# Reading an antibody's interface with a VRR-NUC domain-containing protein

The starting design is an antibody Fv that sits against a largely helical surface of its target, a VRR-NUC domain-containing protein. Every structure and binding effect described here is predicted by computation, and none is measured in a laboratory.

Target: MERERDIEKYLKAQVEEMGGLFMKFVSPGNDGVPDRIAIMPGGHVWFVELKTSKGRTTAIQEWQIEQLKKRDVPAIVVKGMIGARVFIETLRDEQDGLL

Starting design: VH: EVQLVESGGGLVQPGRSLRLSCTASGFTFSKYWMSWVRQAPGKGLEWVAEIRNRRRRYHTEYAESVKGRFTISRDDSKSIVYLQMNSLRTEDTALYYCTRDIIYYLDYYIVNDNDDLVWGKGTTVTVSS VL: DIQMTQSPSSVSASVGDRVTITCRASQSVVHFLNWYQQKPGKAPKLLIYAASNLASGVPSRFSGSGSGTDFTLTISSLQPEDFASYFCQQFNSAPYTFGGGTKVEME

This is the structural model for those sequences.
């Protein structure tokens, strides 16, 4: 059974292998903010909303992600183990200067 | 409707060449990684090759059994994947499937479920004297 | 290359039976394993992706479990349309190797 904590464990391990930090993010009073943050070498920061493959974003979560994107802050929904792998491969490409 | 239609199969002699084509429709072809998978008569499935999208620099991977002889390529403007097969051997005889891989382009991080992996109906390659 | 060892190679079963098929990877593939069903003369059909996720339109009697090196496909109550061949495939790293297949046939 795919669980959010298994997805988080994979992401954390891979981000740390790349020299980054993968942490919970909390902003009291601001509903729907992404619940994780990935901080990569070189000062690259991603806000991440984790979902299982069956999970859905709420309207407030989508609004918060859009606010970050409007300010040129990377923000993304990572859905399931497949989404997590795609995200990690993207971080590797950025680190290697291929993007 | 997502469709993959393979063509270019046929009967060829060992040592000759053949090019397979796979025409895609019903989705944004340029965003997806594409593969070829083959199945010899009465046998199991064998992954043959993959080609990634433009964002991943069209990176290719090959099964060891075909490396150096087969070349996968794509034309995003025509939504076609090719498999150039050189120096064909009798063991290359198989039904060749084109597939759309489950992994795709980053800016669509909401991976829609299970519908992202699609197979064509296949095209038959027979290598025989 | 990651070798996928699938067992059994065949199963004789009756409608209503519980059928269990296993795949073992020669090294960890994390959760990156798919299960396919293939009927004669047809292209494979995705059943389970990323170890445990049911593909769209696939009946709930199919389930997948496992991670790392050991994976299981279970059919909880076999139906007449489930007599077919089943394959696992790892997609952790290229080459994306398949298991040898399991033929489920009527007893």
């Amino acid at each position: 059974m795919e669980r959010e904590r298994d997805i988080e464990k994979y992401l954390k391990a891979q981000v740390e292998e790349m020299g980054g930090l993968f942490m919970k993010f909390v902003s009291p009073g601001n509903d729907g903010v992404p619940d994780r943050i990935a901080i990569m070498p070189g000062g690259h920061v991603w806000f991440v909303e984790l979902k299982t493959s069956k999970g859905r974003t709420t309207a407030i979560q989508e609004w918060q992600i859009e606010q970050l994107k409007k300010r040129d802050v990377p923000a993304i929904v990572v859905k399931g183990m497949i989404g997590a792998r795609v995200f990690i491969e993207t971080l590797r490409d950025e680190q290697d200067g291929l993007l | 409707e997502v469709q993959l239609v393979e063509s270019g199969g046929g009967l060829v002699q060992p040592g000759r060449s053949l090019r397979l084509s796979c025409t895609a429709s019903g989705f944004t072809f340029s965003k997806y990684w594409m593969s070829w998978v083959r199945q010899a008569p009465g046998k199991g499935l064998e992954w043959v090759a993959e080609i990634r999208n433009r964002r991943r620099r069209y990176h290719t991977e090959y099964a060891e059994s075909v490396k150096g002889r087969f070349t996968i390529s794509r034309d995003d403007s025509k939504s076609i994947v090719y498999l150039q097969m050189n120096s064909l051997r009798t063991e290359d005889t198989a039904l060749y499937y084109c597939t759309r891989d489950i992994i795709y382009y980053l800016d669509y991080y909401i991976v829609n479920d299970n519908d992202d992996l699609v197979w064509g109906k296949g095209t038959t390659v027979t290598v025989s004297s | 290359d990651i070798q996928m060892t699938q067992s059994p190679s065949s199963v004789s079963a009756s409608v209503g039976d519980r059928v269990t098929i296993t795949c073992r990877a020669s090294q960890s593939v994390v959760h990156f394993l798919n299960w396919y069903q293939q009927k004669p003369g047809k292209a494979p059909k995705l059943l389970i992706y990323a170890a445990s996720n049911l593909a769209s339109g696939v009946p709930s009697r199919f389930s997948g479990s496992g991670s790392g090196t050991d994976f299981t496909l279970t059919i909880s109550s076999l139906q007449p349309e489930d007599f077919a061949s089943y394959f696992c495939q790892q997609f952790n790293s290229a080459p994306y190797t398949f298991g040898g297949g399991t033929k489920v046939e009527m007893e």

Numbering runs sequentially along each chain. Light-chain Phe32 lies against target Tyr10, Met81 and Arg85, while light-chain Ala50 and Phe91 meet target Ile82. In CDR-H3, heavy-chain Leu106 rests on target Ile76, Val86 and Thr90, and in CDR-H2, Arg56 forms a salt bridge with target Asp93. Each candidate is made from the parent, meaning the best design so far.

## CDR-H3 and the rim near target Ser53

What happens with heavy-chain Asp113Gln + light-chain Asn53Tyr? Predicted binding is greatly reduced. Both original residues only graze target Ser53, with the asparagine also near target Glu2, yet the candidate cannot be placed reliably. Such faint contacts do not explain the loss.

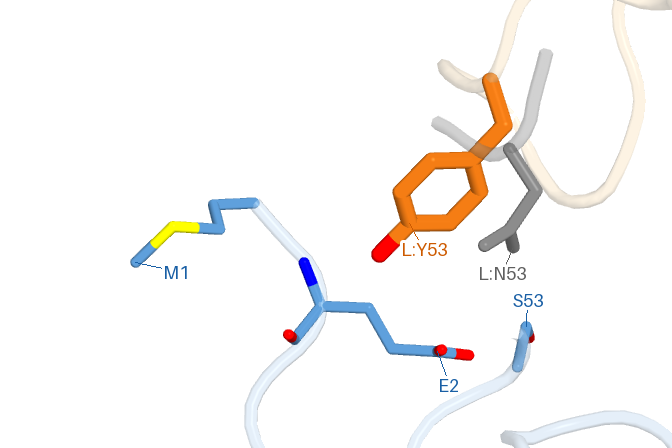
Light-chain Asn53Tyr near target Met1, Glu2 and Ser53, with the old side chain gray, the new one orange and target residues blue. The close-ups each come from a single predicted structure, whose polar contacts are dashed; the discussion ignores those that don't recur across predictions.

How does heavy-chain Tyr105Ala + Leu106Ala fare? It outperforms the parent in silico and replaces it. Tyr105 has no stable contact, and its replacement brushes target Val86. Ala106 retains only a trace of the leucine's packing, while heavy-chain Arg56 settles against target Asp93. Removing the tyrosine may outweigh the lost packing, but the two effects are not separated.

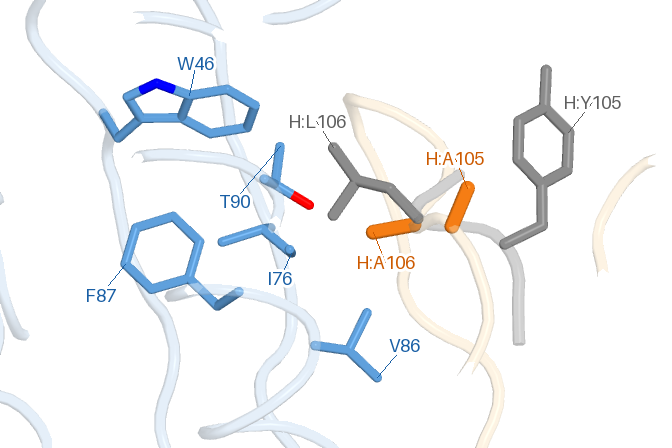
Heavy-chain Tyr105Ala + Leu106Ala with target Trp46, Ile76, Val86, Phe87 and Thr90.

What about heavy-chain Ile102Met alone? The mutation is predicted to be helpful and is kept. Either side chain contacts target Ile82, but the surroundings change: heavy-chain Ile103 now reaches that residue too, and heavy-chain Arg55 gains a salt bridge to target Asp93, although heavy-chain Arg57 leaves target Leu98. Unbranched, flexible methionine may let its neighbors settle more closely.

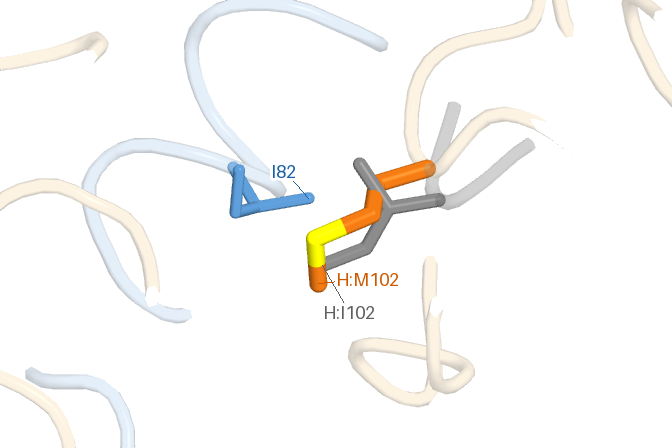
Heavy-chain Ile102Met beside target Ile82.

## Along the target helix and its neighboring strand

How does the complex respond to heavy-chain Arg56Asp + Ala105Asn? The calculation strongly disfavors the pair. In the parent, Arg56 forms a salt bridge with target Glu89 and contacts target Asp93, and Ala105 also lies against Glu89. The candidate has no dependable placement. Repulsion between the new aspartate and this acidic patch is a plausible cause, though the asparagine may contribute.

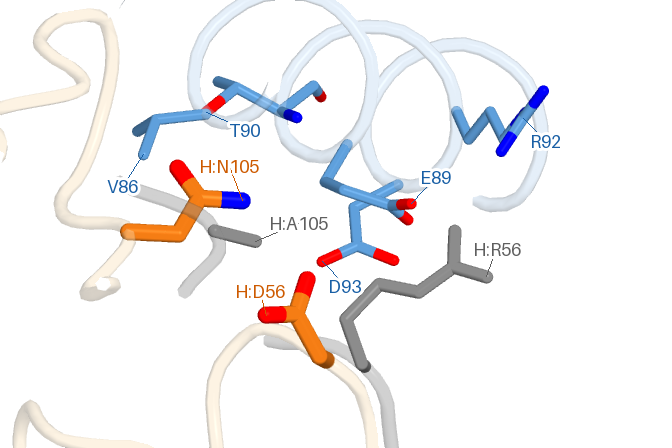
Heavy-chain Arg56Asp + Ala105Asn laid onto the parent's pose, near target Glu89, Thr90 and Asp93.

What follows from heavy-chain Asn114Ile + light-chain Ala50Trp + light-chain Asn92Asp? The set is predicted to destabilize the complex severely. The original residues supply, respectively, a hydrogen bond to target Ser53, packing against target Ile82 and a backbone hydrogen bond to target Arg85. No convincing arrangement remains. Tryptophan may crowd a space suited to alanine, but any of these mutations could be responsible.

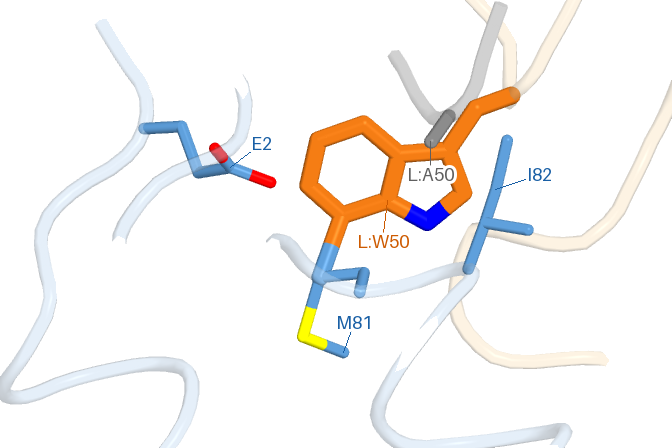
Light-chain Ala50Trp with target Glu2, Met81 and Ile82.

And heavy-chain Tyr108Asp + heavy-chain Ile110Phe + light-chain His31Ser? Predicted binding is improved, and all three carry forward. Where Tyr108 has no lasting contact, Asp108 meets target Trp46 and Pro74 and forms a backbone-to-backbone hydrogen bond with target Ala75. Phe110 turns a glancing contact into packing against target Ile76 and Val86, and its backbone pairs with that of target Val77. Ser31, like the histidine, touches target Met81. The gain plausibly comes from CDR-H3 lying along the target strand.

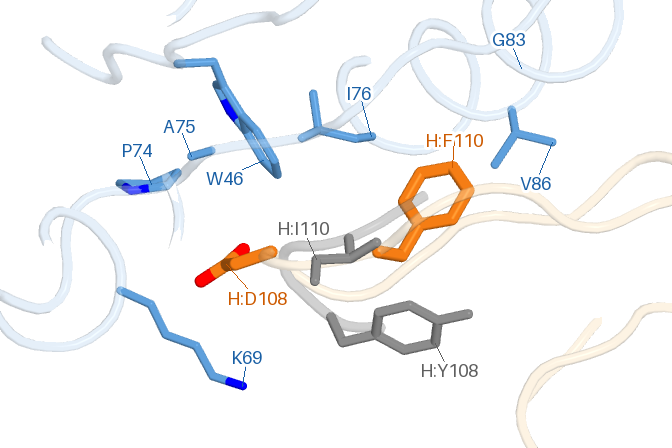
Heavy-chain Tyr108Asp + Ile110Phe with target Trp46, Pro74, Ala75, Ile76 and Val86.

## Around target Ile82 and Arg85

What does heavy-chain Tyr104Arg + light-chain Phe91Val do? It is predicted to be very harmful. Arginine only skims target Val86, where the tyrosine sits closely. Valine keeps the backbone hydrogen bond to target Arg85 but gives up the phenylalanine's contact with target Ile82. The binder shifts and other CDR-H3 contacts disappear, suggesting that one or both rings help position it.

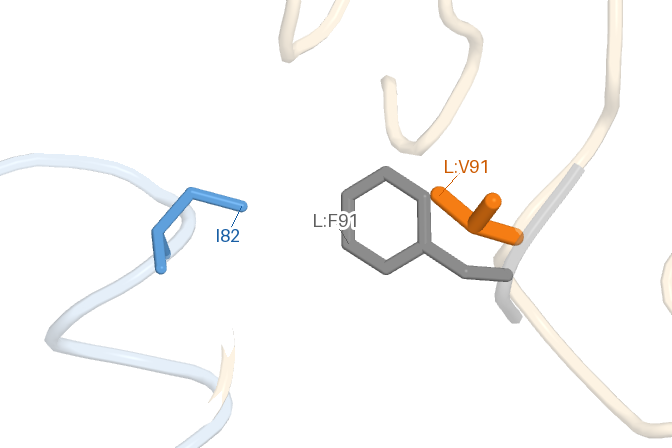
Light-chain Phe91Val beside target Ile82.

Where does light-chain Phe32Thr + Phe91Tyr land? In silico, it underperforms the parent by a wide margin. The two phenylalanines together cover target Tyr10, Met81, Ile82 and Arg85, and the candidate's position becomes uncertain without them. Threonine offers much less nonpolar surface, and tyrosine adds a hydroxyl that may be hard to bury.

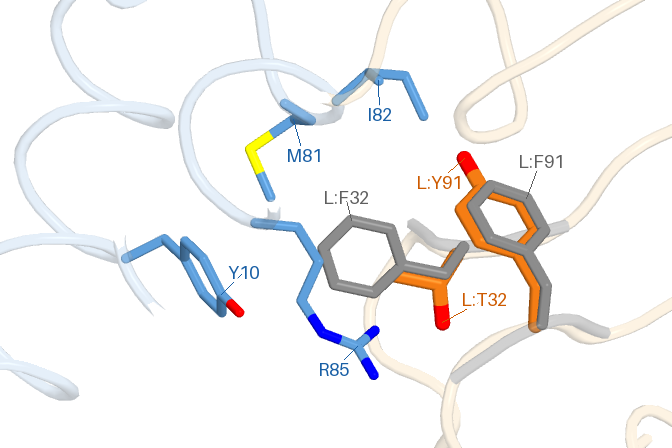
Light-chain Phe32Thr + Phe91Tyr laid onto the parent's pose, with target Tyr10, Met81, Ile82 and Arg85.

How does heavy-chain Phe110Tyr + light-chain Phe91Ala compare? Predicted binding is reduced. Tyr110 touches target Val77 but loses the backbone pairing there, along with the packing against target Ile76 and Val86. Ala91 keeps its bond to target Arg85 and loses target Ile82. The binder moves and picks up contacts elsewhere, which apparently do not compensate.

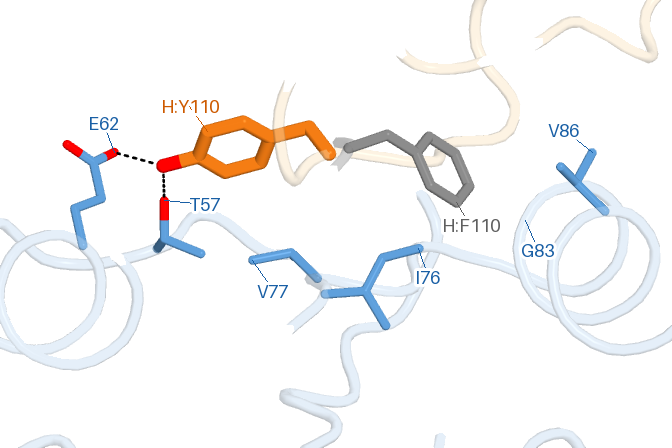
Heavy-chain Phe110Tyr with target Ile76, Val77, Gly83 and Val86.

## The patch at target Ile76, Val86 and Thr90

What comes of heavy-chain Ala106Leu + Tyr109Gly? The pair is predicted to stabilize the complex, and this candidate becomes the parent. The returning leucine keeps alanine's backbone hydrogen bond to target Thr90 and adds packing across target Ile76, Val86 and Thr90. Glycine gives up the tyrosine's contacts with target Lys69, Val73 and Pro74, and heavy-chain Phe110 leaves target Val86. Filling this largely nonpolar patch may be worth those losses, though glycine's flexibility could also help.

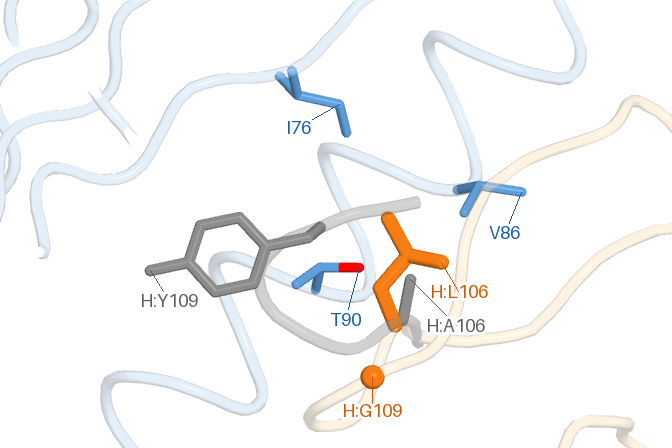
Heavy-chain Ala106Leu + Tyr109Gly, with the old binder laid onto the new pose beside target Ile76, Val86 and Thr90.

What about heavy-chain Tyr104Lys + Leu106Pro? This candidate is disfavored by the calculation. Lysine makes only marginal contact with target Val86. Proline still meets target Val86 and Thr90, but loses target Ile76 and the backbone hydrogen bond, consistent with its lack of an amide hydrogen. New contacts, including a salt bridge from heavy-chain Asp108 to target Lys69, seem insufficient to compensate.

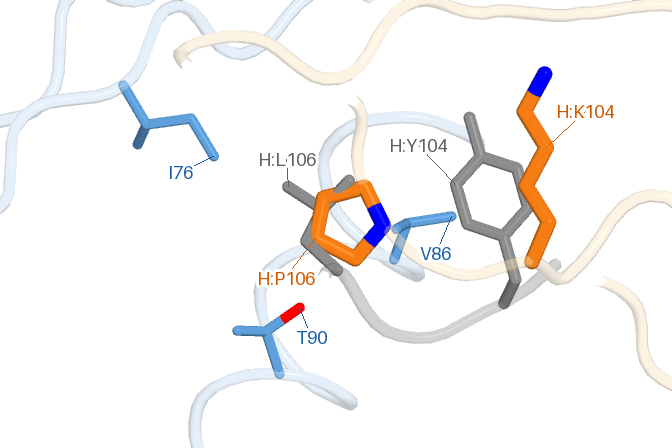
Heavy-chain Tyr104Lys + Leu106Pro with target Ile76, Val86 and Thr90.

## The two ends of the target helix

How does light-chain Phe32Arg + Ala50Tyr + Phe91Val behave? Predicted binding is sharply reduced. The parent's residues form a nonpolar surface against target Tyr10, Met81, Ile82 and Arg85, whereas the candidate finds no reliable fit. Positive charge near target Arg85, added bulk beside target Ile82 and the missing phenylalanines could all contribute.

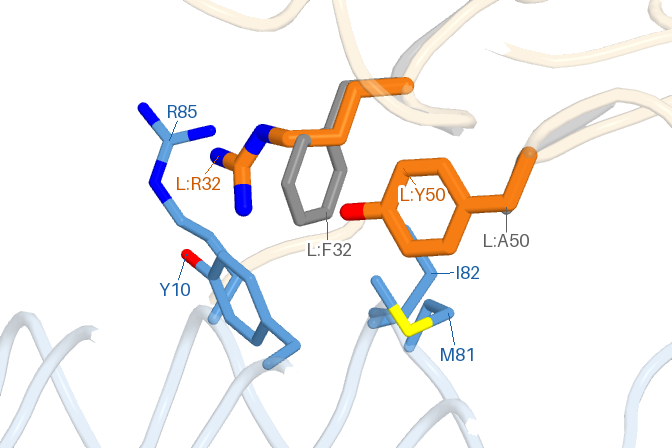
Light-chain Phe32Arg + Ala50Tyr laid onto the parent's pose, with target Tyr10, Met81, Ile82 and Arg85.

What does light-chain Phe91Met do by itself? It is predicted to be highly harmful. The backbone hydrogen bond to target Arg85 survives, but the contact with target Ile82 does not. Heavy-chain Ile103 and Tyr104 also lose their hold on target Ile82 and Val86, respectively. This isolated mutation suggests that hydrophobicity is not enough here and that phenylalanine's shape matters.

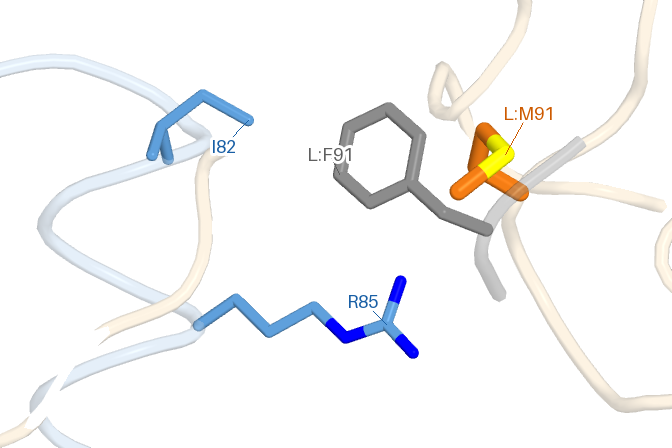
Light-chain Phe91Met with target Ile82 and Arg85.

What is the effect of heavy-chain Arg52His + Arg56Tyr? The candidate greatly underperforms in silico. His52 loses a faint contact with target Glu89. Tyr56 lies against target Glu89, Thr90 and Asp93 and hydrogen bonds to Thr90, but cannot replace the salt bridge to Glu89. Although heavy-chain Arg57 gains a bridge to target Asp93, other heavy-chain contacts disappear. Positive charge near target Glu89 may matter more than added packing.

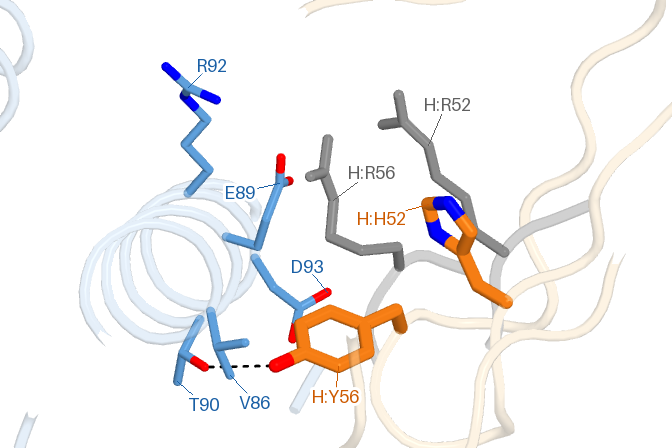
Heavy-chain Arg52His + Arg56Tyr with target Glu89, Thr90, Arg92 and Asp93.

## CDR-H3 across the helix face

What happens with heavy-chain Leu106Asn alone? Predicted binding is reduced. Asparagine preserves the backbone hydrogen bond to target Thr90 but loses the packing against target Ile76, Val86 and Thr90. Heavy-chain Arg55 also loses its bond to that threonine's backbone. Since asparagine is close to leucine in size, the result points to a preference for nonpolar character.

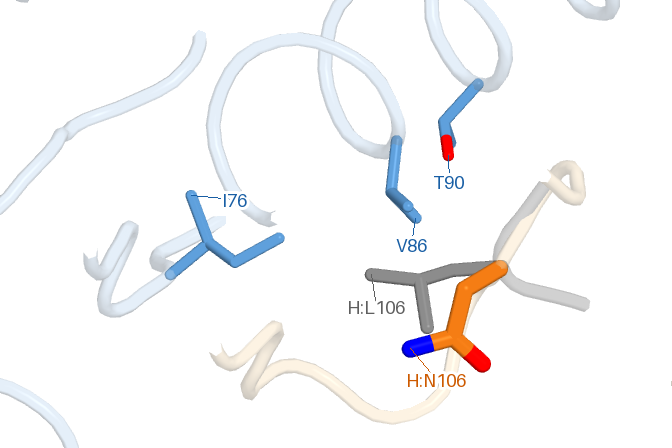
Heavy-chain Leu106Asn with target Ile76, Val86 and Thr90.

And the larger side chains of heavy-chain Met102Trp + Leu106Tyr? They are predicted to destabilize the complex greatly. Trp102, like the methionine in this parent, only brushes target Ile82. Tyr106 reaches target Trp46 but loses target Val86 and the bond to target Thr90. The binder shifts, and heavy-chain Ile103 comes away from target Ile82 and Arg85, perhaps because one or both rings are too bulky.

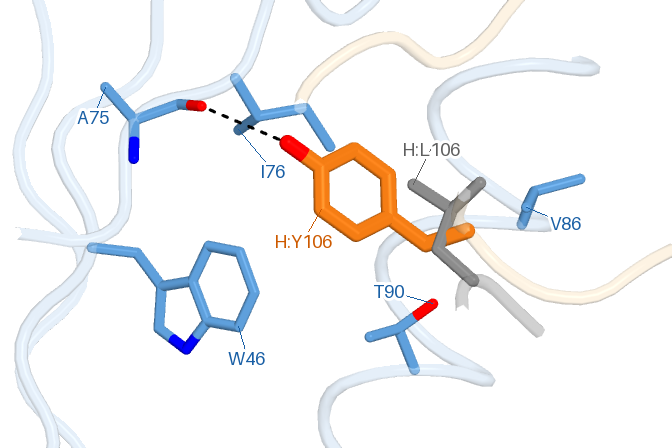
Heavy-chain Leu106Tyr with target Trp46, Ala75, Ile76, Val86 and Thr90.

How does heavy-chain Ile103Phe + light-chain Ser31His fare? It is heavily disfavored by the calculation. Phe103 keeps target Arg85 but loses target Ile82, and the binder moves, shedding other heavy-chain contacts along the helix. Histidine meets target Met81 just as serine does, and earlier parents carry it, so the phenylalanine is the likelier cause, though it is not tested alone.

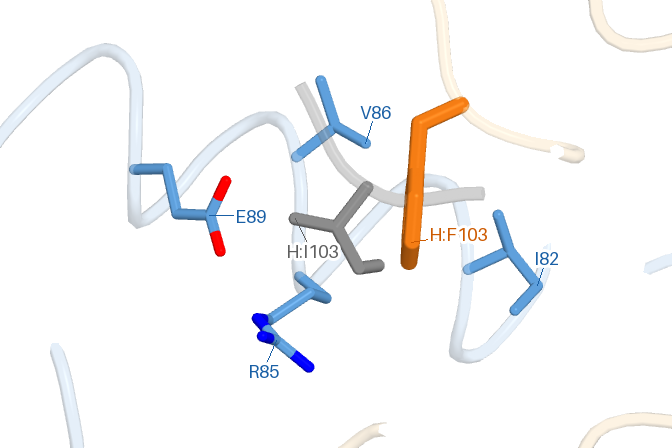
Heavy-chain Ile103Phe with target Ile82, Arg85, Val86 and Glu89.

## The whole interface

The best design is the candidate produced by heavy-chain Ala106Leu + Tyr109Gly, with a confidently modelled interface and predicted binding far better than at the start. It carries heavy-chain Ile102Met + Tyr105Ala + Tyr108Asp + Tyr109Gly + Ile110Phe and light-chain His31Ser.

Final design: VH: EVQLVESGGGLVQPGRSLRLSCTASGFTFSKYWMSWVRQAPGKGLEWVAEIRNRRRRYHTEYAESVKGRFTISRDDSKSIVYLQMNSLRTEDTALYYCTRDMIYALDDGFVNDNDDLVWGKGTTVTVSS VL: DIQMTQSPSSVSASVGDRVTITCRASQSVVSFLNWYQQKPGKAPKLLIYAASNLASGVPSRFSGSGSGTDFTLTISSLQPEDFASYFCQQFNSAPYTFGGGTKVEME

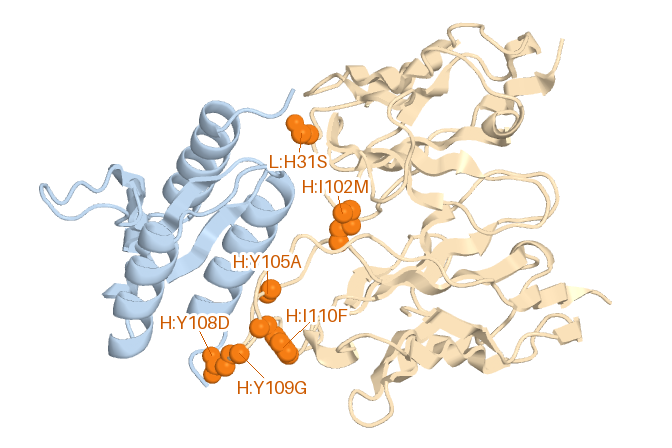
The final complex, with the target pale blue, the binder pale orange and side chains that differ from the start as orange spheres.

So what does this target want? The predictions favor close nonpolar packing along its helix from Met81 to Thr90. On the light chain, that means Phe91 against target Ile82, the clearest single preference, probably supported by aromatic Phe32 and small Ala50. Backbone hydrogen bonds from light-chain residues 91 and 92 hold target Arg85.

On the heavy chain, they favor aliphatic Ile103, aromatic Tyr104, small Ala105 and a medium-sized hydrophobe at 106, with flexible methionine at 102. Heavy-chain Arg55 and Arg56 suit the acidic patch at target Glu89 and Asp93. Apart from positions 102 and 106, these heavy-chain preferences rest on contacts and combined mutations.

The predictions argue against replacing the light-chain phenylalanines, removing positive charge beside target Glu89, putting a polar residue or proline at heavy-chain 106, or introducing large rings at light-chain 50 and heavy-chain 102, 103 and 106.